Nanobody mutations at an arsenate reductase interface

The target is arsenate reductase: MEIWHNPRCSKSRAAKKALDDSGAEYTERRYLDAPPTAAELTEVLGKLGAEPWDITRTAEPVAKELGLADLPRDAANRERWIGLLADNPVLIQRPILVDGQTAVVGRDEEALRRIV

The starting nanobody, numbered sequentially along its chain, is: EVQVVESGGGLVQPGGSLRLSCAASGFTDSSVSIPIAWYRQAPGNQHERVAIIMFNGFQIYPDSVKGRFTISRDNAKNTGYLQMNSLKSEDTAVYYCARILLRYATEEINVYWGQGTQVTVSS

Predicted starting complex, target first:
């Protein structure tokens, strides 16, 4: 299992604590220091069953300043969204937990129960 | 002190071209991953973003300029460029360069603006 962790995020810390309490073996990825590649994001999105805009922090001021409103949320632009996340990892919703072929955005108890 | 300076504006006939430059200096951080954006404002209108470019060259344009405007950057010179082709009278505006500083660790955003450069498209 792998957790894409931001120690400054309370939701990310809560998910890490849940992994620790369960005794799960996992790898911690500091994705802001070691950004995912576009290929890694594509793979994780498949496991999440999600589109890139579903894991983008689009309501944040950073998304507005980077002009995400001008980037359509459709299949023609999917790879452009993925490239944007790879170039600007601060936009990626956190934490992401990956276990084999399953992934979740671990921001609540129900999400964590699906994978921890 | 951060300074952002635009240049390259002027008077041009419809169908003509101009190339704007955006030089920056005075960043105290070692960050080289600062997005560059171009905005314009015509009299009586709201600001409009016409281009943004990420550090890795990824570009976003609104439909109003797509295919006519091209943003680029030279990271070694800390300079951005806006190539404007097939200019129309509706492109007449003051053009502003913006430098967007993203501090990933704190998720802080700072935007640094230039003073603007006039572009006039008329017969």
């Amino acid at each position: 299992m792998e957790i894409w962790h931001n120690p400054r995020c309370s939701k990310s810390r809560a998910a890490k604590k849940a992994l620790d309490d369960s005794g799960a073996e996992y790898t911690e990825r500091r994705y802001l220091d070691a950004p995912p590649t576009a290929a890694e994001l594509t793979e994780v999105l498949g496991k999440l069953g999600a589109e890139p805009w579903d894991i983008t922090r689009t309501a944040e001021p950073v998304a507005k300043e980077l002009g995400l409103a001008d980037l359509p949320r459709d299949a023609a632009n999917r790879e452009r969204w993925i490239g944007l996340l790879a170039d600007n990892p601060v936009l990626i919703q956190r934490p992401i937990l990956v276990d084999g072929q399953t992934a979740v955005v671990g921001r609540d108890e129900e999400a964590l129960r699906r994978i921890v | 002190e951060v300074q952002v300076v635009e240049s390259g504006g002027g008077l041009v006939q419809p169908g003509g071209s101009l190339r704007l430059s955006c030089a920056a200096s005075g960043f105290t951080d070692s960050s080289v991953s600062i997005p560059i954006a171009w905005y314009r404002q015509a009299p009586g209108n709201q600001h409009e973003r016409v281009a943004i470019i990420m550090f890795n060259g990824f570009q976003i344009y609104p439909d109003s300029v797509k295919g006519r405007f091209t943003i680029s950057r030279d990271n070694a010179k800390n300079t951005g460029y806006l190539q404007m082709n097939s200019l129309k009278s509706e492109d007449t505006a003051v053009y502003y360069c913006a430098r967007i500083l993203l501090r990933y660790a704190t998720e802080e955003i700072n935007v640094y603006w230039g003073q603007g450069t006039q572009v006039t498209v008329s017969s």

All structures and outcomes here are computed predictions, and none comes from an experiment.

What does N56D do in the binder's CDR2, where N56 rests against target D87? Predicted binding is greatly reduced, and the starting design remains the reference, the best design so far and the one each mutant is built on and compared with. The mutant cannot be placed reliably on the target, possibly because the new carboxylate repels that of D87.

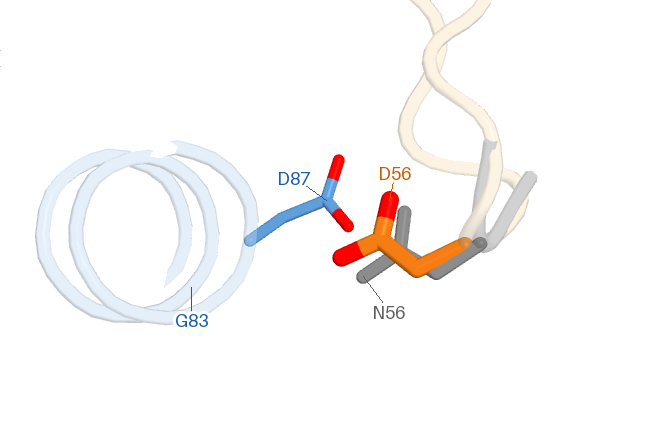
N56D is overlaid on the reference pose near target G83 and D87, with the old side chain gray, the new one orange and target residues blue. In every panel, a dashed line is a polar contact in that particular model; the description keeps to bonds found in a majority of the models.

Can leucine stand in for binder F58, a CDR2 residue that lies against target L71, R80 and L84? F58L is predicted to diminish binding and is set aside. No dependable pose emerges. Leucine is still hydrophobic, so the size and flat shape of the ring probably matter for spanning these three residues.

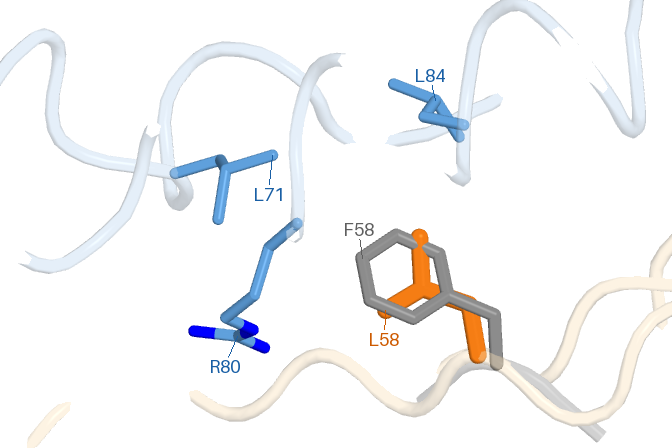
F58L is overlaid on the reference pose beside target L71, R80 and L84.

What follows from V111K in CDR3, where the binder's valine only grazes target E65? Predicted binding is improved, and this mutant becomes the reference. K111 lies against E65 and forms a salt bridge with it. Lysine seems to supply both the reach and the complementary charge that valine lacks.

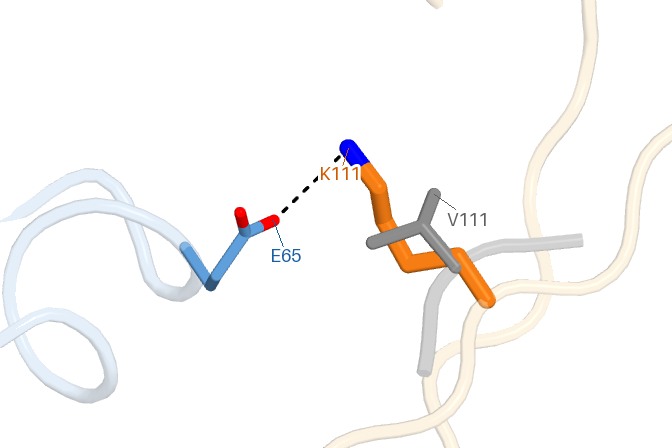
V111K is shown with target E65.

How do S33N, M54E and I109V fare together? In the binder, S33 of CDR1 skims target N88, M54 of CDR2 contacts target L66 and L84, and I109 of CDR3 meets target P61, V62 and E65. The modelled interface deteriorates sharply, and none of the three is kept. There is no trustworthy pose to inspect. A charge placed between two leucines is a plausible cause, but this mutant cannot separate the three effects.

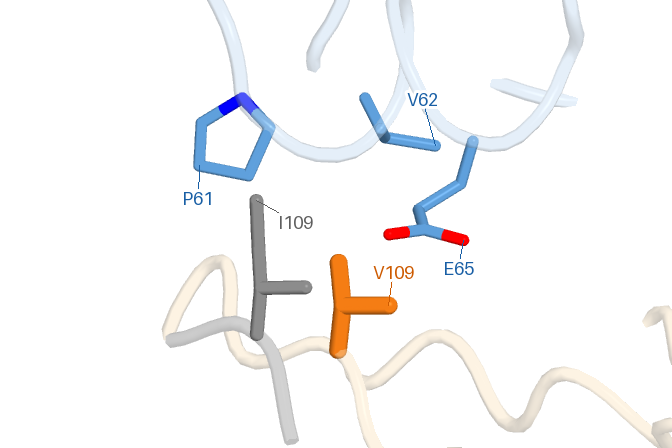
I109V, one of the three mutations, is shown with target P61, V62 and E65.

Does L102I matter, given that the binder's CDR3 leucine sits against target V62 and L66? The modelled interface improves, so I102 joins K111 in the reference. Isoleucine touches the same two residues. Elsewhere, binder E107 loses its salt bridge to target R94 and comes near the like charge of target E60. These contacts do not explain the gain, although the different branching may fit the helix surface better.

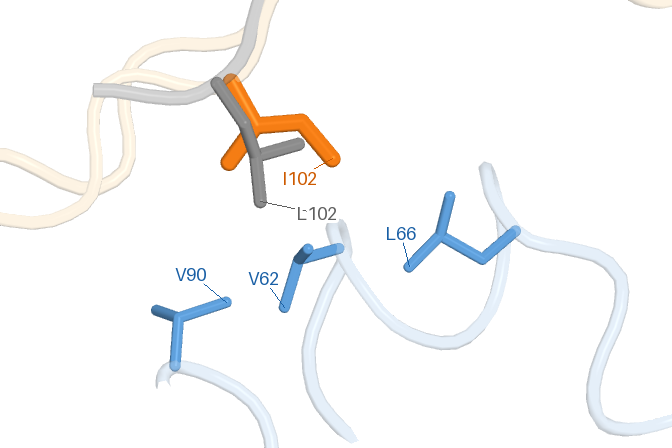
L102I appears beside target V62 and L66.

What happens when F58Q puts an amide where the binder's ring meets target L71, R80 and L84? Predicted binding falls steeply, and F58 stays. The mutant has no reliable placement. Glutamine is presumably a poor partner for the two leucines, which would fit the milder loss seen with the nonpolar F58L.

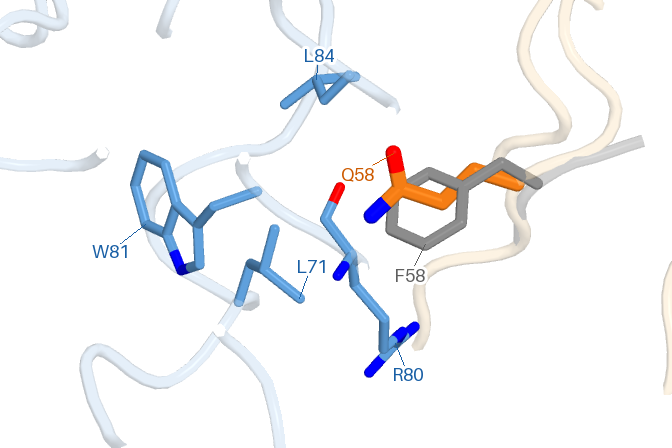
F58Q is overlaid on the reference pose among target L71, R80, W81 and L84.

How does the binder respond to I60T in CDR2, where isoleucine lies along target G67 and D70? The mutation is predicted to diminish binding greatly and is dropped. Its pose is too uncertain to give contacts. Threonine is branched like isoleucine but smaller and polar, which suggests that this position needs nonpolar bulk even beside an acidic residue.

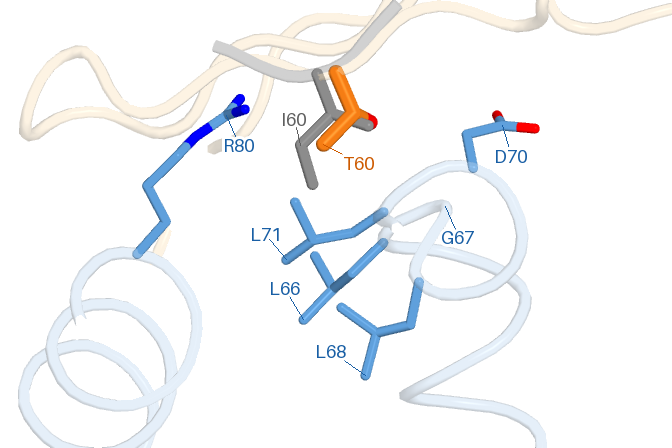
I60T is shown with target L66, G67, L68, D70, L71 and R80.

What about Y61L, at the neighboring binder tyrosine that only brushes target D70? Predicted binding is reduced, so the reference keeps Y61. Leucine makes no consistent contact with the target, while binder E107 regains its salt bridge to target R94. The contacts leave the loss unexplained; perhaps the tyrosine helps support the binder's own structure.

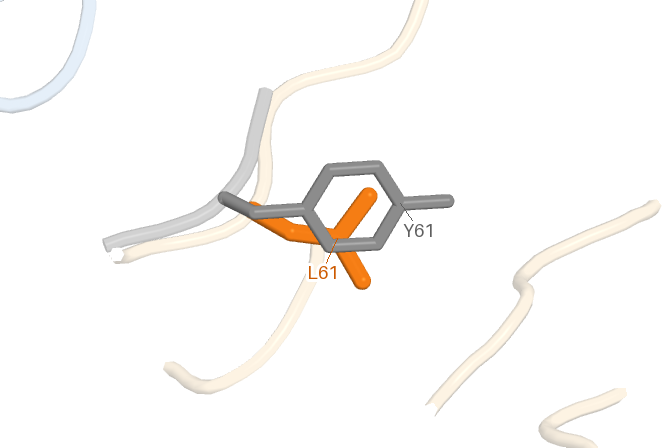
Y61L is shown with no target residue near enough to be drawn.

What does K111H do at the binder lysine that lies against target E65 and pairs with its charge? The modelled interface deteriorates, and lysine is retained. H111 still touches E65 and forms a hydrogen bond with it, and binder S33 gains a hydrogen bond to target N88. Histidine is mostly uncharged at neutral pH, so these bonds probably fall short of replacing the salt bridge.

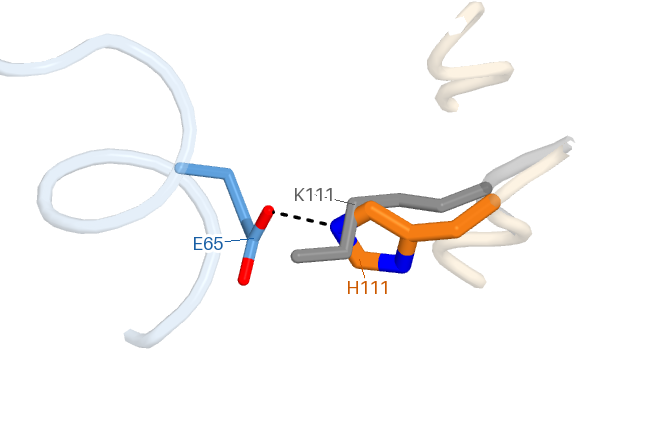
K111H is shown next to target E65.

How does Y104T fare in CDR3, where the binder's tyrosine covers target P89 and V90 and hydrogen bonds to the backbone of target D87? Predicted binding is reduced, and the mutation is not kept. T104 touches P89 alone, and binder F58 loses contact with target L71. Threonine appears too short to span this stretch of the target.

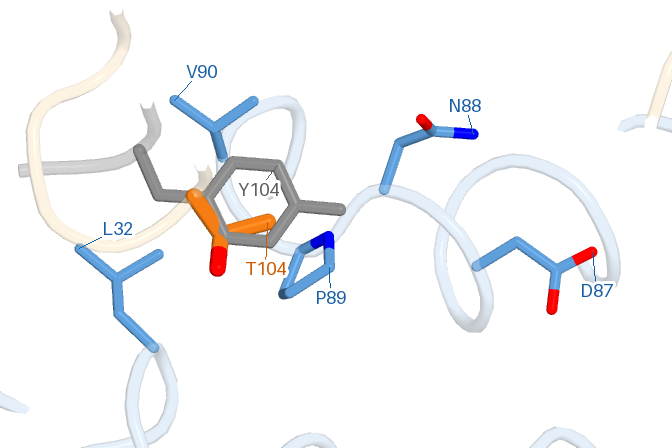
Y104T is shown with target L32, D87, N88, P89 and V90.

Does I109L make a difference where the binder's isoleucine meets target P61, V62 and E65? It is predicted to diminish binding, so I109 stays. Leucine keeps V62 and E65 but loses P61, and a new hydrogen bond from binder Y39 to target E65 apparently does not compensate. As at binder position 102, shape seems to distinguish two side chains of equal size.

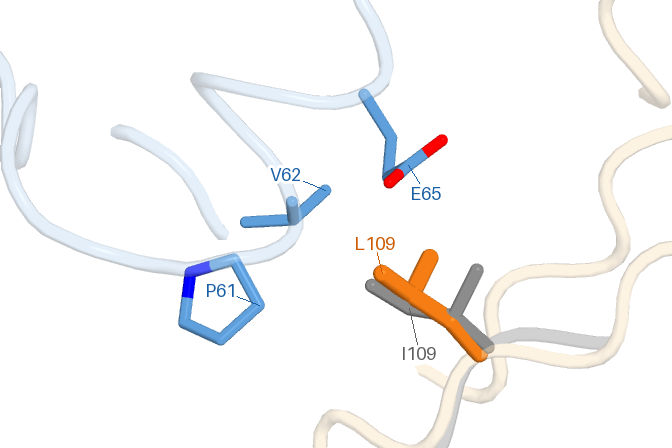
I109L appears with target P61, V62 and E65.

What if K111I puts a hydrophobic side chain in place of the binder lysine paired with target E65? Predicted binding is reduced, and the reference stands. I111 rests against E65 without a salt bridge, while binder E107 is no longer close to target E60. With valine, histidine and isoleucine all behind lysine, positive charge is the likeliest advantage here.

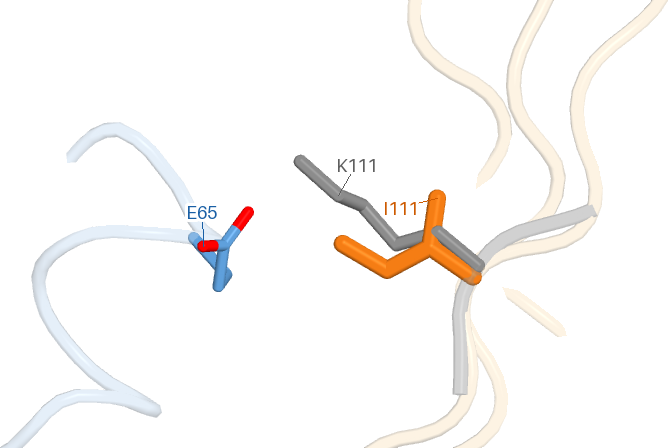
K111I is shown beside target E65.

Does Q59L matter in CDR2, where the binder's glutamine hydrogen bonds to target R80 through its own backbone? The modelled interface deteriorates, and Q59 is retained. The backbone bond survives, but binder M54 loses contact with target L84. The effect may therefore be indirect, through a small change in how CDR2 sits.

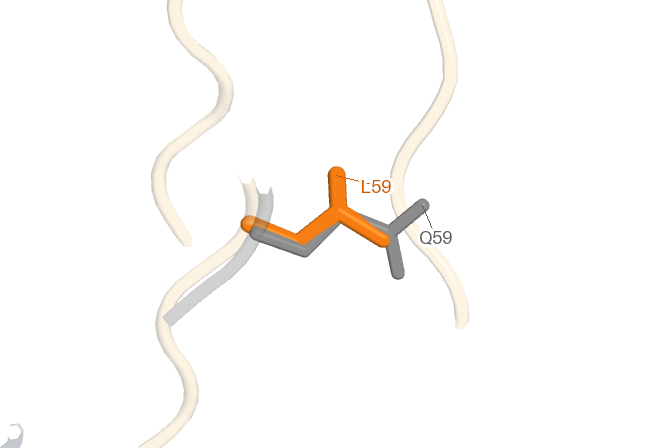
Q59L is shown with no target residue within drawing range.

What comes of F58D, which swaps the binder ring on target L71, R80 and L84 for an acid? Predicted binding is greatly reduced, and the mutant is discarded. No credible pose is found. Aspartate could in principle pair with R80, but it offers little to the leucines. All three replacements at this position point to a need for a large nonpolar surface.

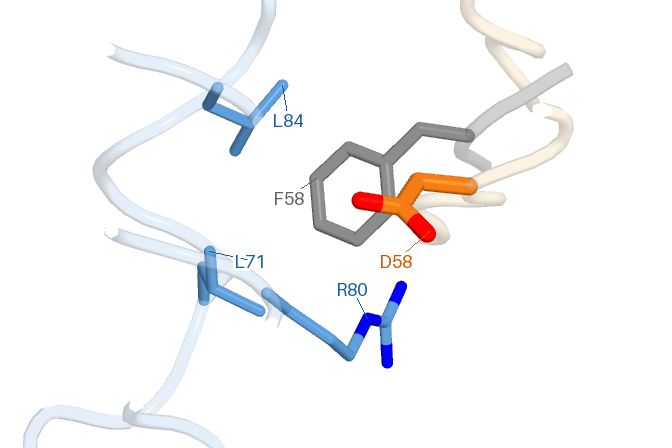
F58D is shown with target L71, R80 and L84.

How do S33Y, Y104R and E107G act together? In the reference, binder S33 has no consistent target contact, and binder Y104 covers target P89 and V90 while bonding to the backbone of target D87. Binder E107, in CDR3, touches target V90 and forms a salt bridge with target R57, but also lies near target E60. The combination is predicted to boost binding greatly and becomes the reference.

Y33 now rests against target D87 and N88. R104 keeps the bond to the D87 backbone and adds a salt bridge to its side chain, while G107 only grazes target V62 and V90. Binder Y39 gains a hydrogen bond to target E65, binder R49 gains one to the E65 backbone, and binder I60 reaches target L71. Backbone bonds from binder Q59 and A105 to target R80 and R8, respectively, are lost. Added aromatic contact, charge pairing and relief of repulsion could each contribute, but none is isolated here.

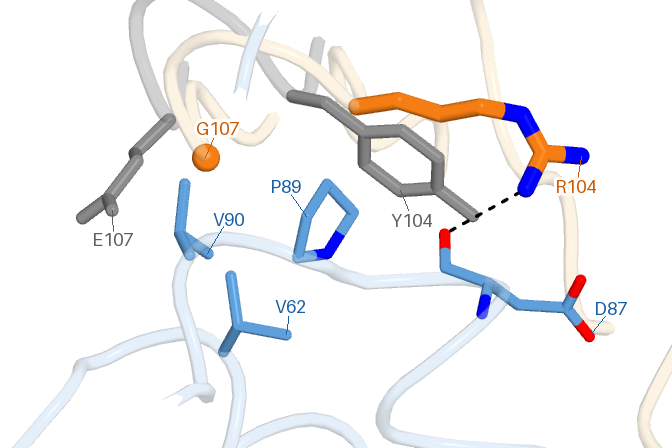
Y104R and E107G are shown with target V62, D87, P89 and V90, with the previous binder overlaid on the new pose.

What does M54E do by itself, at the binder methionine that contacts target L66 and L84? The modelled interface deteriorates severely, and M54 stays. E54 touches only L84. Binder F58 also loses target L71 and L84, and binder R49 loses its bond to the backbone of target E65. Burying a carboxylate among leucines is probably costly enough to unsettle its neighbors, and this may also have contributed to the earlier loss with S33N and I109V.

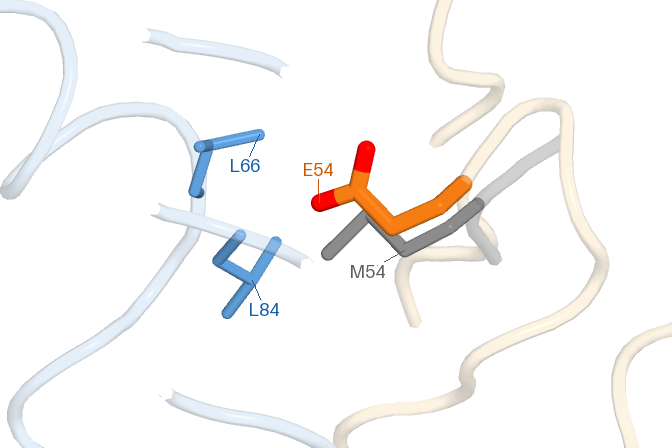
M54E appears with target L66 and L84.

Is lysine equivalent to arginine at binder position 104, which engages both the backbone and the charge of target D87? With R104K, predicted binding is essentially unchanged, and the reference keeps arginine. K104 makes only glancing contact with target D87, P89 and V90. Since both bonds vanish at little cost, they are unlikely to be the main source of the large gain from S33Y, Y104R and E107G.

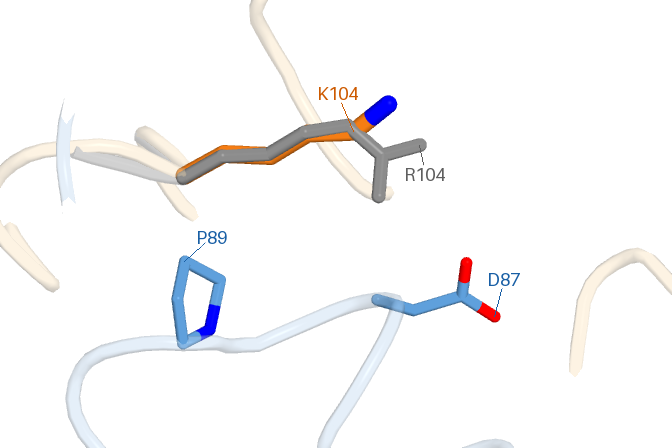
R104K is shown with target D87 and P89.

What is the joint effect of M54T, I102M and G107M? Binder M54 contacts target L66 and L84, binder I102 contacts target V62 and L66, and binder G107 skims target V62 and V90. Predicted binding drops sharply, and none is carried forward. T54 hardly reaches the two leucines, M102 keeps both partners, and M107 settles against V90. Binder N56 gains a hydrogen bond to target D87, binder F58 trades target L71 for G83, and binder R49 loses its bond to the target E65 backbone. Lost packing at position 54 or added bulk at 107 may be responsible, though the effects cannot be separated.

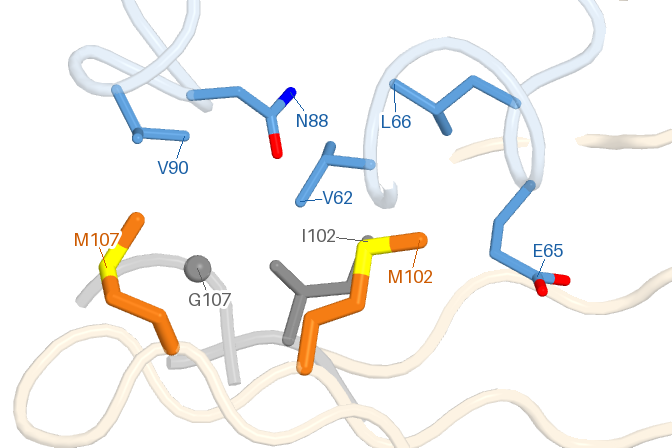
I102M and G107M are shown with target V62, E65, L66, N88 and V90.

What does G107N do alone, where the binder's glycine lightly touches target V62 and V90? It is predicted to diminish binding greatly, so glycine remains. N107 lies against V90, but binder Y33 loses target N88 and binder R49 loses its bond to the target E65 backbone. Glycine may allow a backbone turn or a close approach that a side chain hinders.

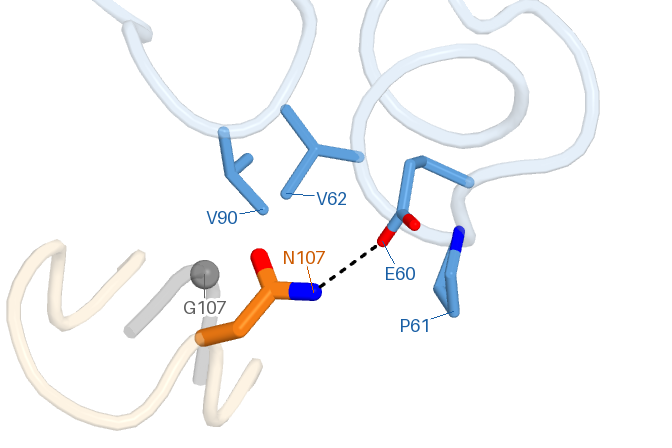
G107N is shown with target E60, P61, V62 and V90.

The best design overall carries S33Y, L102I, Y104R, E107G and V111K, and its predicted binding is greatly improved over the start, with a confidently modelled interface: EVQVVESGGGLVQPGGSLRLSCAASGFTDSSVYIPIAWYRQAPGNQHERVAIIMFNGFQIYPDSVKGRFTISRDNAKNTGYLQMNSLKSEDTAVYYCARILIRRATGEINKYWGQGTQVTVSS

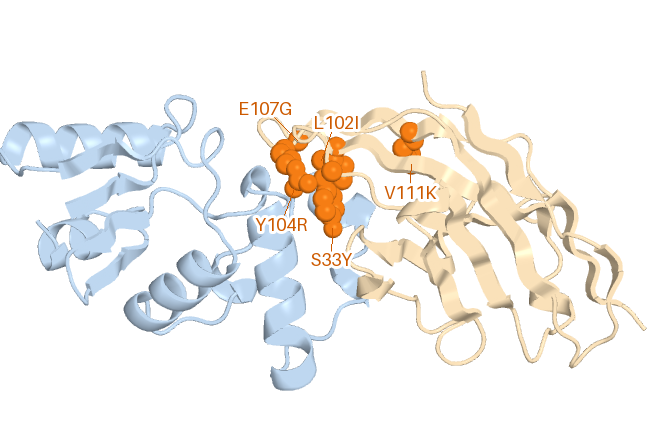
The whole final complex is shown with the target pale blue, the binder pale orange and the side chains that differ from the start as orange spheres.

On this target, the predictions favor a binder that covers the hydrophobic surface formed by target V62, L66, L71 and L84. In the binder's CDR2, that means an aromatic ring at 58, a long nonpolar methionine at 54 and isoleucine at 60, with binder P35 and I52 also resting on target L66. In CDR3, isoleucine is preferred to leucine at both 102 and 109.

Around this core, the predictions favor partners for the target's acids. Binder K111 pairs with target E65, and the binder's framework R49 pairs with target D70. Near target D87, binder position 104 accepts arginine or lysine about equally. The favored combination also includes binder Y33, which is not tested alone, and G107, where asparagine is very costly.

The predictions argue against acids at binder positions 54, 56 and 58, smaller or polar replacements at 58 and 60, threonine at 104 and loss of the charge at 111. They also favor keeping binder Q59 and Y61 over leucine, even though those side chains make little direct contact with the target.